A tryptophan at the very end of the chain marks this site on primosomal protein I from Actinomycetes. Around it lie a proline-rich loop, a short strand and several acidic side chains. The binder is an antibody Fv. All complexes described here are models, and the binding outcomes are predicted from them, not measured.

Target, possibly one domain of the protein: MARIRTIKPELLTSRNVSTYSDALFRTFVGLFCYVDDQGRGENDPELIKAEIAPRIKAKTPRVIAGHIAQLAAGDDPPLCRYEVADVPYFHLVNFVQGAKHQRINRPTKSKIPPCPIHEPDGLW

Starting design: VH: EVQLVESGGGLVQPGGSLRLSCAASGFTVYNNLITWVRQAPGKGLEWVSYISPNSDKIYYADSVKGRFTISRDNSKNTLYLQMNSLRAEDTAVYYCARYKLSGSSLVADVWGQGTLVTVSS VL: DIQMTQSPSSLSASVGDRVTITCQASQDIRKKLNWYQQKPGKAPKLLIYDASSLQTGVPSRFSGSGSGTDFTFTISSLQPEDIATYYCQQAYQYPLTFGQGTKVEIK

This is the structural model for those sequences.
Amino acid sequence: MARIRTIKPELLTSRNVSTYSDALFRTFVGLFCYVDDQGRGENDPELIKAEIAPRIKAKTPRVIAGHIAQLAAGDDPPLCRYEVADVPYFHLVNFVQGAKHQRINRPTKSKIPPCPIHEPDGLW
Amino acid sequence: EVQLVESGGGLVQPGGSLRLSCAASGFTVYNNLITWVRQAPGKGLEWVSYISPNSDKIYYADSVKGRFTISRDNSKNTLYLQMNSLRAEDTAVYYCARYKLSGSSLVADVWGQGTLVTVSS
Amino acid sequence: DIQMTQSPSSLSASVGDRVTITCQASQDIRKKLNWYQQKPGKAPKLLIYDASSLQTGVPSRFSGSGSGTDFTFTISSLQPEDIATYYCQQAYQYPLTFGQGTKVEIK
């Protein structure tokens, strides 16, 4: 599940990221390694906890859920939450392009359905 | 404060052309789904066109396909709707609307005030 | 495309009355249904999303219910400022189609 990811300098200087607390930013960067090559993941705070912060006792699944809600809030969020067939997912906006951009050779095919806002490819 | 402002409407003869603009403030057009929706006088709402955020996938209603072209200028934070070969049935108030996810639904939470297009001899 | 059929096309009711509008989808759209209010000369305003969830700032006299193909919108006690046309919209698949609208007037 966890992947090696890059962080571009543009991410660190973005207006939105500059408002994040250190705890929120730690979760956000951890999510880069949690999501698949298309920037999609199941919104499962227990699984996310296990994948990104297994040794940080204060970063509980409840705290992670709250951080995901904060990342999805506002008018230009870096993260988009959605459901398909009642299963909750999320998508890191601009994971393939922009400040979160990943250079991925031979990306794996996603098992996660696309985000209806950013990748409107039909039925959910 | 989030806002959408349409412009470019007016009176045009059948077969003519107009370009509508939708200027956004308080959010970026690149990261947001902004669509064109029209309403003929005394009629209901019709979804006309969108351009997807991030991926530039484009959709048109069958009634305008081949005649209308949507585009996005990220540096000006503006969407455009180029309308060619206009017909009387294209007469409507044209709105741009931003869609977001609320719960599991796509919702149009921000609307402009609209710009009137009249196609008449 | 998914067709959305609203009923009735128009209605008149007295202040304080319970008003009910229905919306039927041509296929199962689960709960992906929105309700909008449009006052004369104004852009539409979102009231209800996901069939039953109330948008922030919308009075609690507005409510929605349903899933699948049959949906209901209710104003529990009609107020003078509720004179408007109401639209349902499916949000299940593109294009996100609207119902034809229901005009609500005061007797």
């Amino acid at each position: 599940m966890a992947r090696i990811r890059t962080i571009k300098p543009e991410l660190l200087t973005s207006r939105n990221v500059s408002t994040y607390s250190d705890a929120l930013f730690r979760t956000f960067v951890g999510l880069f390694c949690y999501v698949d090559d298309q920037g999609r993941g199941e919104n499962d705070p227990e699984l996310i906890k296990a994948e990104i912060a297994p040794r940080i006792k204060a970063k509980t699944p409840r705290v992670i859920a709250g951080h995901i809600a904060q990342l999805a809030a506002g008018d230009d969020p870096p993260l988009c939450r959605y459901e398909v067939a009642d299963v909750p997912y999320f998508h890191l906006v601009n994971f393939v392009q922009g400040a979160k951009h990943q250079r991925i050779n031979r990306p794996t095919k996603s098992k996660i359905p696309p985000c209806p806002i950013h990748e409107p490819d039909g039925l959910w | 404060e989030v806002q959408l402002v349409e412009s470019g409407g007016g009176l045009v003869q059948p077969g003519g052309s107009l370009r509508l603009s939708c200027a956004a403030s308080g959010f970026t057009v690149y990261n947001n789904l902004i669509t064109w929706v029209r309403q003929a006088p005394g009629k209901g709402l019709e979804w006309v066109s969108y351009i997807s955020p991030n991926s530039d996938k484009i959709y048109y209603a069958d009634s305008v396909k081949g005649r209308f072209t949507i585009s996005r200028d990220n540096s000006k934070n503006t969407l455009y709707l180029q309308m060619n070969s206009l017909r009387a049935e294209d007469t409507a108030v044209y709105y741009c609307a931003r869609y977001k996810l609320s719960g599991s639904s796509l919702v149009a939470d921000v609307w402009g005030q609209g710009t009137l297009v009249t196609v008449s001899s | 495309d998914i067709q959305m059929t609203q009923s009735p096309s128009s209605l008149s009711a007295s202040v304080g009355d319970r008003v009910t509008i229905t919306c039927q989808a041509s296929q199962d759209i689960r709960k992906k249904l929105n309700w909008y209010q449009q006052k004369p000369g104004k852009a539409p305003k979102l009231l209800i999303y996901d069939a039953s969830s109330l948008q922030t700032g919308v009075p609690s006299r507005f409510s929605g219910s349903g899933s699948g193909t049959d949906f209901t919108f209710t104003i529990s006690s009609l107020q003078p400022e509720d004179i408007a046309t109401y639209y349902c919209q499916q949000a299940y698949q593109y294009p996100l189609t609207f119902g034809q609208g229901t005009k609500v007037e005061i007797k």

H: and L: mark the binder's heavy and light chains, each numbered sequentially, and unprefixed residues belong to the target. Each variant is made from the running best, initially the starting design.

## Variant 1: CDR-L1 and CDR-L3

With L:Arg30Phe and L:Tyr92Gly, affinity for the target is expected to stay about the same. The phenylalanine rests against Ala85 as the arginine does, and L:92 only grazes Trp124 with or without its ring. Neither original side chain seems essential. The starting design remains the running best.

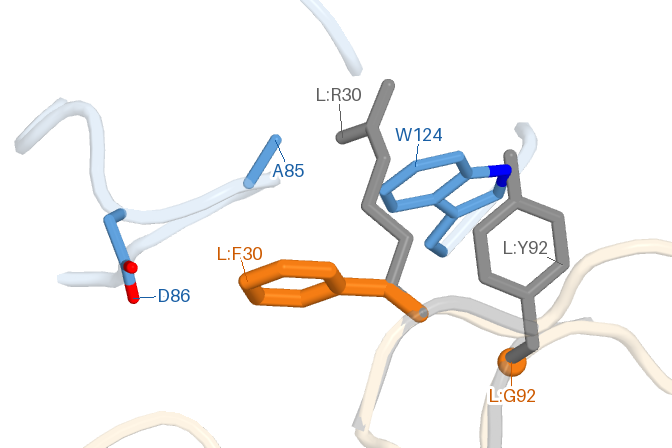
L:Arg30Phe and L:Tyr92Gly near Ala85, Asp86 and Trp124, with the old binder laid onto the new pose, old side chains gray, new ones orange and target residues blue. Here and below, any dashes link polar atoms that lie close in one sampled model; a bond that most other predictions lack is treated as absent in the text.

## Variant 2: CDR-H1 and CDR-H3

Predicted binding after H:Asn31Tyr and H:Leu106Arg is far weaker. In the running best, H:Asn31 hydrogen-bonds to Asp76, and H:Leu106 lies against Ile117 and Trp124. The variant cannot be placed reliably on the target, so its contacts are unknown. A charge beside nonpolar Ile117 or a bulky ring beside Asp76 could be responsible. Both substitutions are dropped.

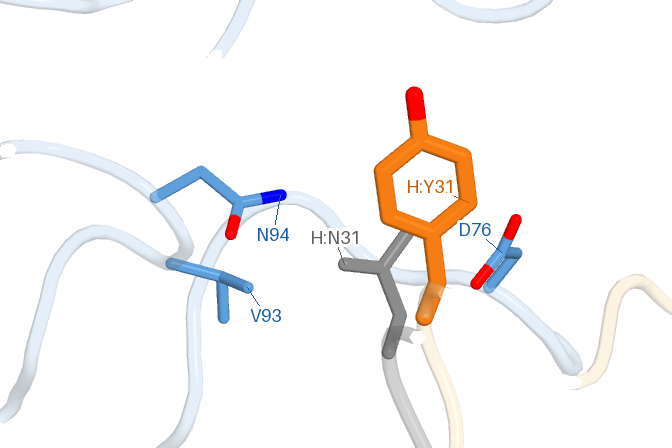
H:Asn31Tyr near Asp76, Val93 and Asn94, with the variant laid onto the earlier design's pose.

## Variant 3: two leucines in CDR-H3

On this prediction, H:Leu101Met and H:Leu106Pro would make binding far stronger. The methionine keeps the leucine's contacts with Tyr82, Pro116 and Ile117 and also reaches Cys80. The proline stays against Ile117 but gives up Trp124. In CDR-H1, H:Phe27 and the H:Thr28 backbone engage Asp76, while H:Asn31 trades its hydrogen bond there for contact with Val93.

A flexible, unbranched methionine may fit this hydrophobic patch better, and proline may stiffen the loop, though their shares cannot be separated. Both are carried forward in the new running best.

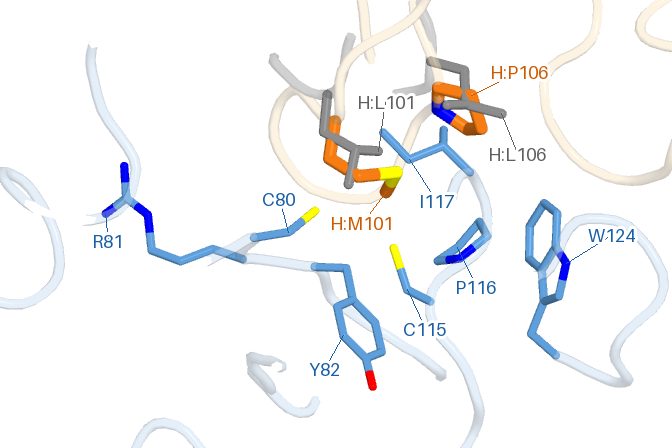
H:Leu101Met and H:Leu106Pro with Cys80, Tyr82, Pro116, Ile117 and Trp124.

## Variant 4: light-chain positions 32 and 92

Relative to the running best, the variant with L:Lys32Arg and L:Tyr92Asn is predicted to bind better. The lysine by now only skims Glu83, whereas the arginine lies against Trp124, plausibly because its flat guanidinium group suits an aromatic ring. L:Asn92 brushes Trp124, where the tyrosine makes no lasting contact. Elsewhere, L:Lys31 gains a salt bridge to Asp86 and H:Pro106 meets Pro116. The pair shares the credit and joins the running best.

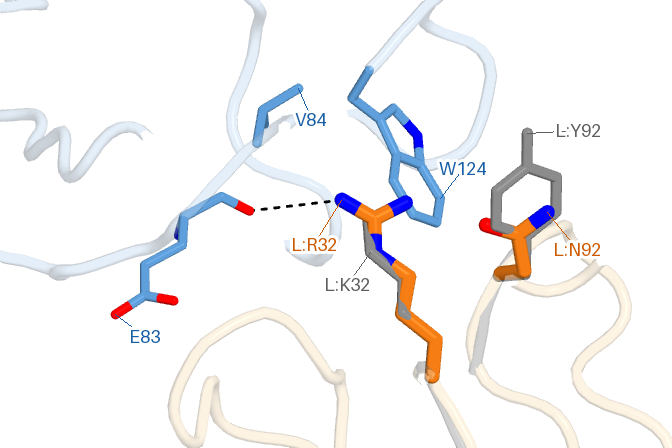
L:Lys32Arg and L:Tyr92Asn beside Glu83, Val84 and Trp124.

## Variant 5: heavy-chain positions 53 and 59

With H:Pro53Leu and H:Tyr59Arg, affinity is predicted to fall sharply. The proline sits against His118, but the leucine only glances off it and Asn94. The tyrosine touches and hydrogen-bonds to Asp121, while the arginine finds no stable partner despite its complementary charge. The H:Thr28 backbone also loses its bond to Asp76. CDR-H2 seems to need a particular shape that charge cannot replace, and the pair is set aside.

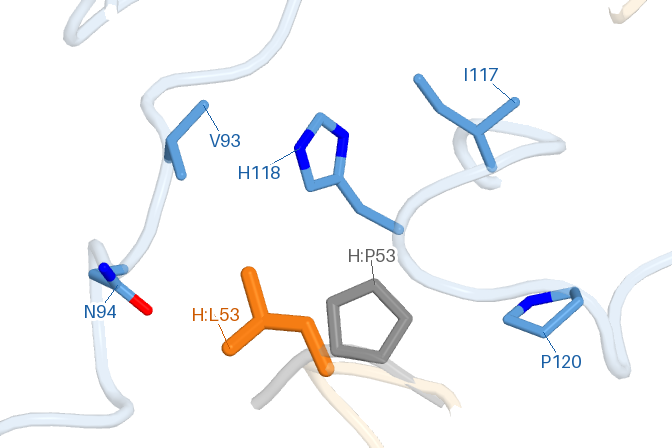
H:Pro53Leu among Val93, Asn94, Ile117, His118 and Pro120.

## Variant 6: light-chain positions 32 and 94

Binding after L:Arg32His and L:Tyr94Leu is predicted to be weaker. The shorter histidine loses the arginine's hold on Trp124. L:Tyr94 hydrogen-bonds to the Pro116 backbone and lies against Pro116, Pro120 and Trp124. Leucine, with neither ring nor hydroxyl, keeps only the tryptophan. H:Pro106 and L:Leu96 pick up Trp124, apparently without making up the loss. The running best stands.

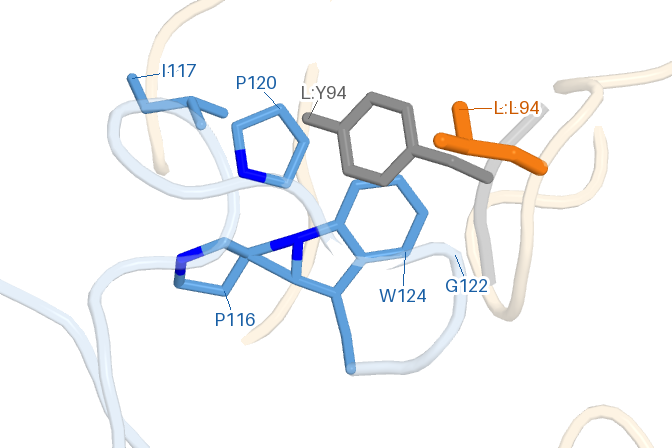
L:Tyr94Leu with Pro116, Ile117, Pro120 and Trp124.

## Variant 7: two lysines

On this prediction, H:Lys57Asn and L:Lys31His would weaken binding. H:Lys57 forms a salt bridge with Asp121, and L:Lys31 with Asp86. The asparagine has no persistent contact, and the histidine hardly reaches Asp86. New hydrogen bonds appear elsewhere, including H:Tyr50 to Asp121, but short, largely neutral side chains seem poor replacements for lysines facing these aspartates. Both lysines stay.

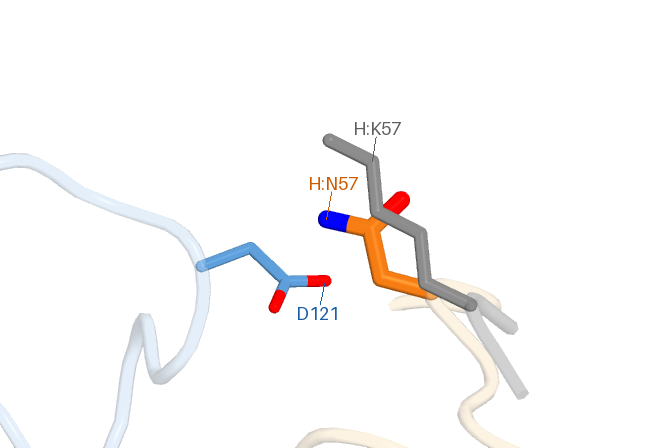
H:Lys57Asn beside Asp121.

## Variant 8: two heavy-chain tyrosines

Against the running best, the variant with H:Tyr59Leu and H:Tyr99His is expected to bind worse. Leucine cannot supply the tyrosine's hydrogen bond to Asp121 and loses touch with the target. H:99 stays at the fringe of Ile117 as either residue, and H:Pro106 slips off Pro116. The contacts point toward H:59, as in variant 5, although neither variant isolates it. Neither substitution is kept.

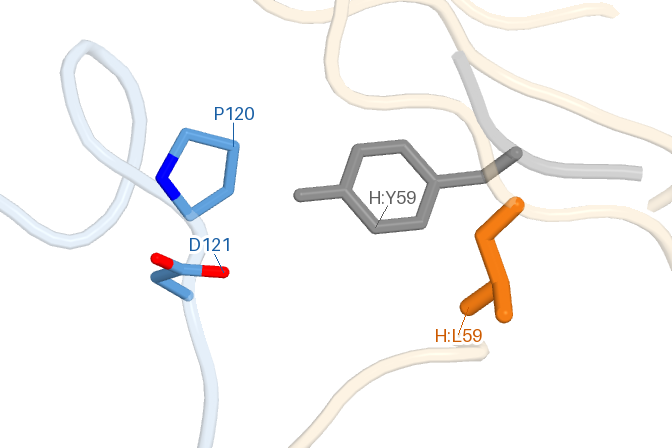
H:Tyr59Leu near Pro120 and Asp121.

## Variant 9: aromatics in CDR-H1 and CDR-H2

With H:Phe27Trp and H:Tyr50Ser, expected affinity drops steeply. The larger ring at H:27 contacts Asp75 instead of Asp76, and the H:Thr28 backbone and H:Asn32 lose their hydrogen bonds to Asp76, although H:Asn31 gains one. Serine gives up the tyrosine's contact with Pro120, which H:Lys57 now touches. Disturbing both the Asp76 network and a ring-against-proline contact may explain the size of the drop. The running best is unchanged.

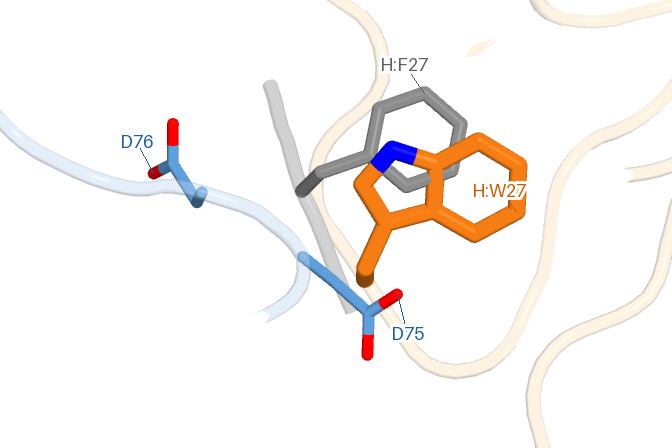
H:Phe27Trp next to Asp75 and Asp76.

## Variant 10: heavy-chain positions 28 and 54

Modelled binding after H:Thr28Val and H:Asn54Ser is about the same. Valine loses the threonine's side-chain hydrogen bond to Asp76 but keeps the backbone one. Serine exchanges the asparagine's contact with Asn94 for a hydrogen bond to the His118 backbone. Either both positions are tolerant or a loss and a gain cancel. The pair is not carried forward.

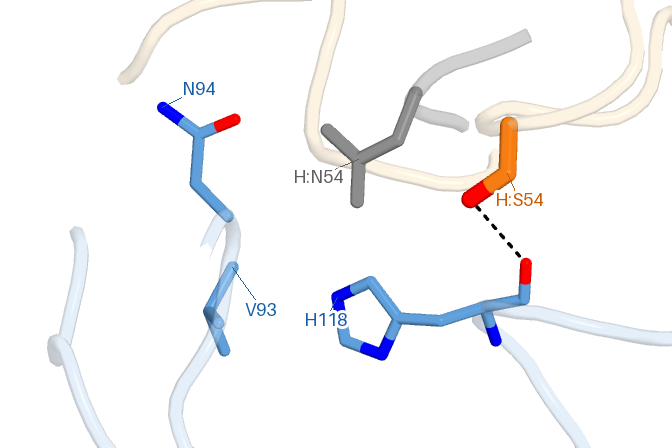
H:Asn54Ser near Val93, Asn94 and His118.

## Variant 11: the first loop of each chain

On this prediction, H:Tyr30Ala and L:Lys31Arg would leave binding weaker. The tyrosine's marginal contact with Asn94 disappears with alanine. Arginine keeps the lysine's charge but not its salt bridge to Asp86, which suggests that geometry matters too. H:Glu1 also comes close to the like-charged Asp75. Both substitutions are discarded.

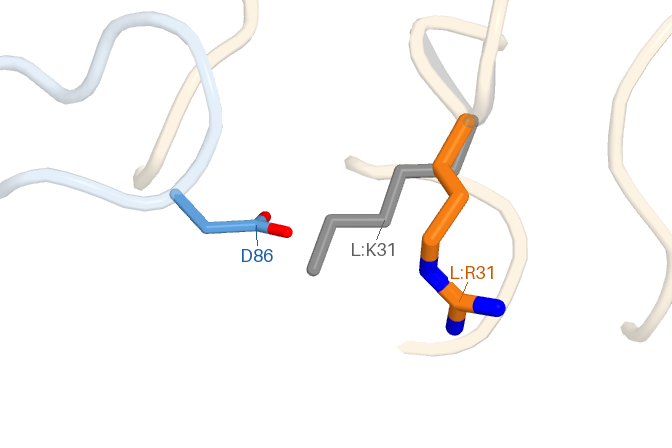
L:Lys31Arg beside Asp86.

## Variant 12: CDR-H1 and CDR-L3

Relative to the running best, the variant with H:Phe27Pro and L:Tyr94Glu is predicted to bind far worse. The substitutions remove the rings that rest on Asp76 and on Pro116, Pro120 and Trp124. No dependable arrangement of the complex emerges, so any explanation is tentative. Proline may distort CDR-H1, and glutamate brings negative charge to a nonpolar patch in an acidic site. Neither is adopted.

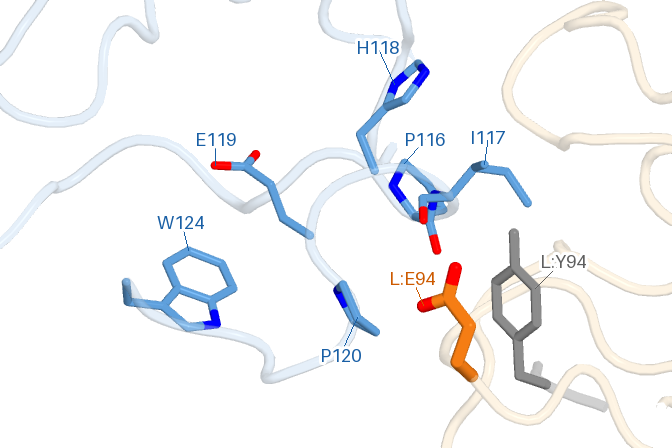
L:Tyr94Glu with Pro116, Glu119, Pro120 and Trp124.

## Variant 13: heavy-chain positions 30 and 31

With H:Tyr30Leu and H:Asn31Phe, affinity is expected to decrease. H:30 stays peripheral, grazing Gln97 instead of Asn94. The phenylalanine keeps the backbone hydrogen bond to His118 but leaves Val93 for Asn94 and Gln97. Hydrogen bonds from the H:Thr28 backbone to Asp76 and from H:Tyr59 to Asp121 are lost, hinting that the ring shifts the heavy chain's fit. The running best holds.

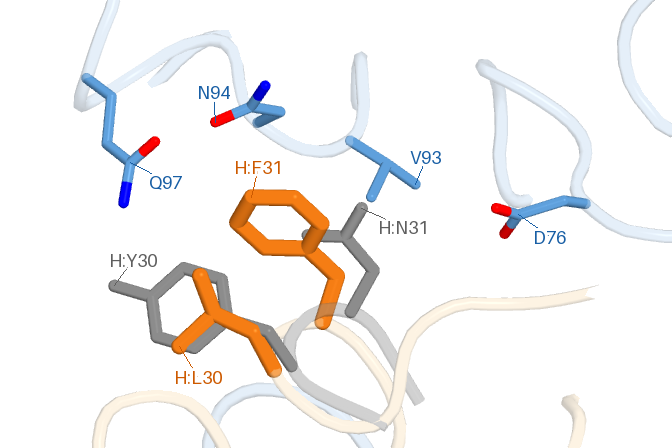
H:Tyr30Leu and H:Asn31Phe near Asp76, Val93, Asn94 and Gln97.

## Variant 14: two asparagines in CDR-H1

Computed binding after H:Asn31Leu and H:Asn32Tyr is weaker. Leucine moves from Val93 to Asp76, keeping the backbone bond to His118. The tyrosine hydrogen-bonds to Asp76 as the asparagine does, and also touches it and bonds to its backbone. H:Phe27 loses Asp76, and H:Arg98 swaps its bond to the Asp75 backbone for a salt bridge. These contacts do not clearly explain the decline. Both asparagines stay.

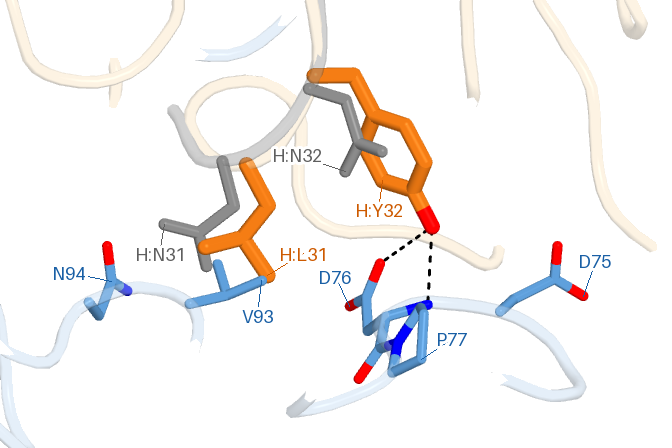
H:Asn31Leu and H:Asn32Tyr with Asp75, Asp76, Val93 and Asn94.

## The resulting design

The best design overall is variant 4, which carries H:Leu101Met, H:Leu106Pro, L:Lys32Arg and L:Tyr92Asn. It is predicted to bind far better than the starting design, with a confidently modelled interface.

Final design: VH: EVQLVESGGGLVQPGGSLRLSCAASGFTVYNNLITWVRQAPGKGLEWVSYISPNSDKIYYADSVKGRFTISRDNSKNTLYLQMNSLRAEDTAVYYCARYKMSGSSPVADVWGQGTLVTVSS VL: DIQMTQSPSSLSASVGDRVTITCQASQDIRKRLNWYQQKPGKAPKLLIYDASSLQTGVPSRFSGSGSGTDFTFTISSLQPEDIATYYCQQANQYPLTFGQGTKVEIK

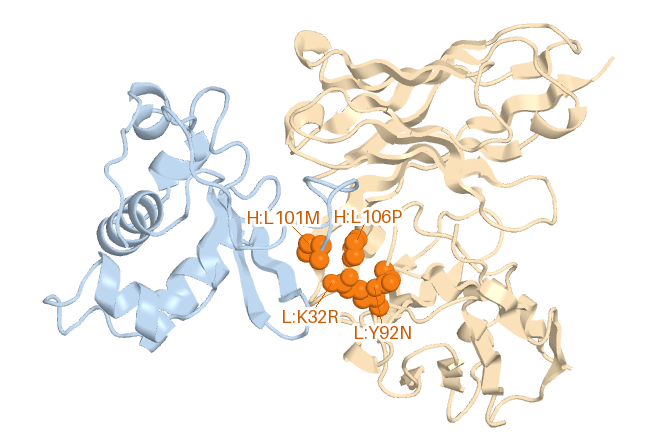
The whole final complex, target pale blue and binder pale orange, with side chains that differ from the start as orange spheres.

## What the target wants

Because substitutions come in pairs, preferences at single positions are inferences. At the center, the predictions favor nonpolar side chains: flexible methionine at H:101 against Cys80, Tyr82, Pro116 and Ile117, with proline at H:106. Along the terminal loop, they favor tyrosines at L:94 and H:50 against the prolines, proline at H:53 against His118, and arginine at L:32 on Trp124.

Around the acidic rim, they favor lysine at L:31 for Asp86, lysine at H:57 with tyrosine at H:59 for Asp121, and H:Phe27, the H:Thr28 backbone and H:Asn32 around Asp76. L:30, L:92, H:28 and H:54 appear more forgiving.

The predictions disfavor charge at H:106 or L:94, large hydrophobic side chains at H:31, and removal of the tyrosines lining the terminal loop. They also argue against choosing by charge alone, since arginine at H:59 or L:31 fails to engage the neighboring aspartate.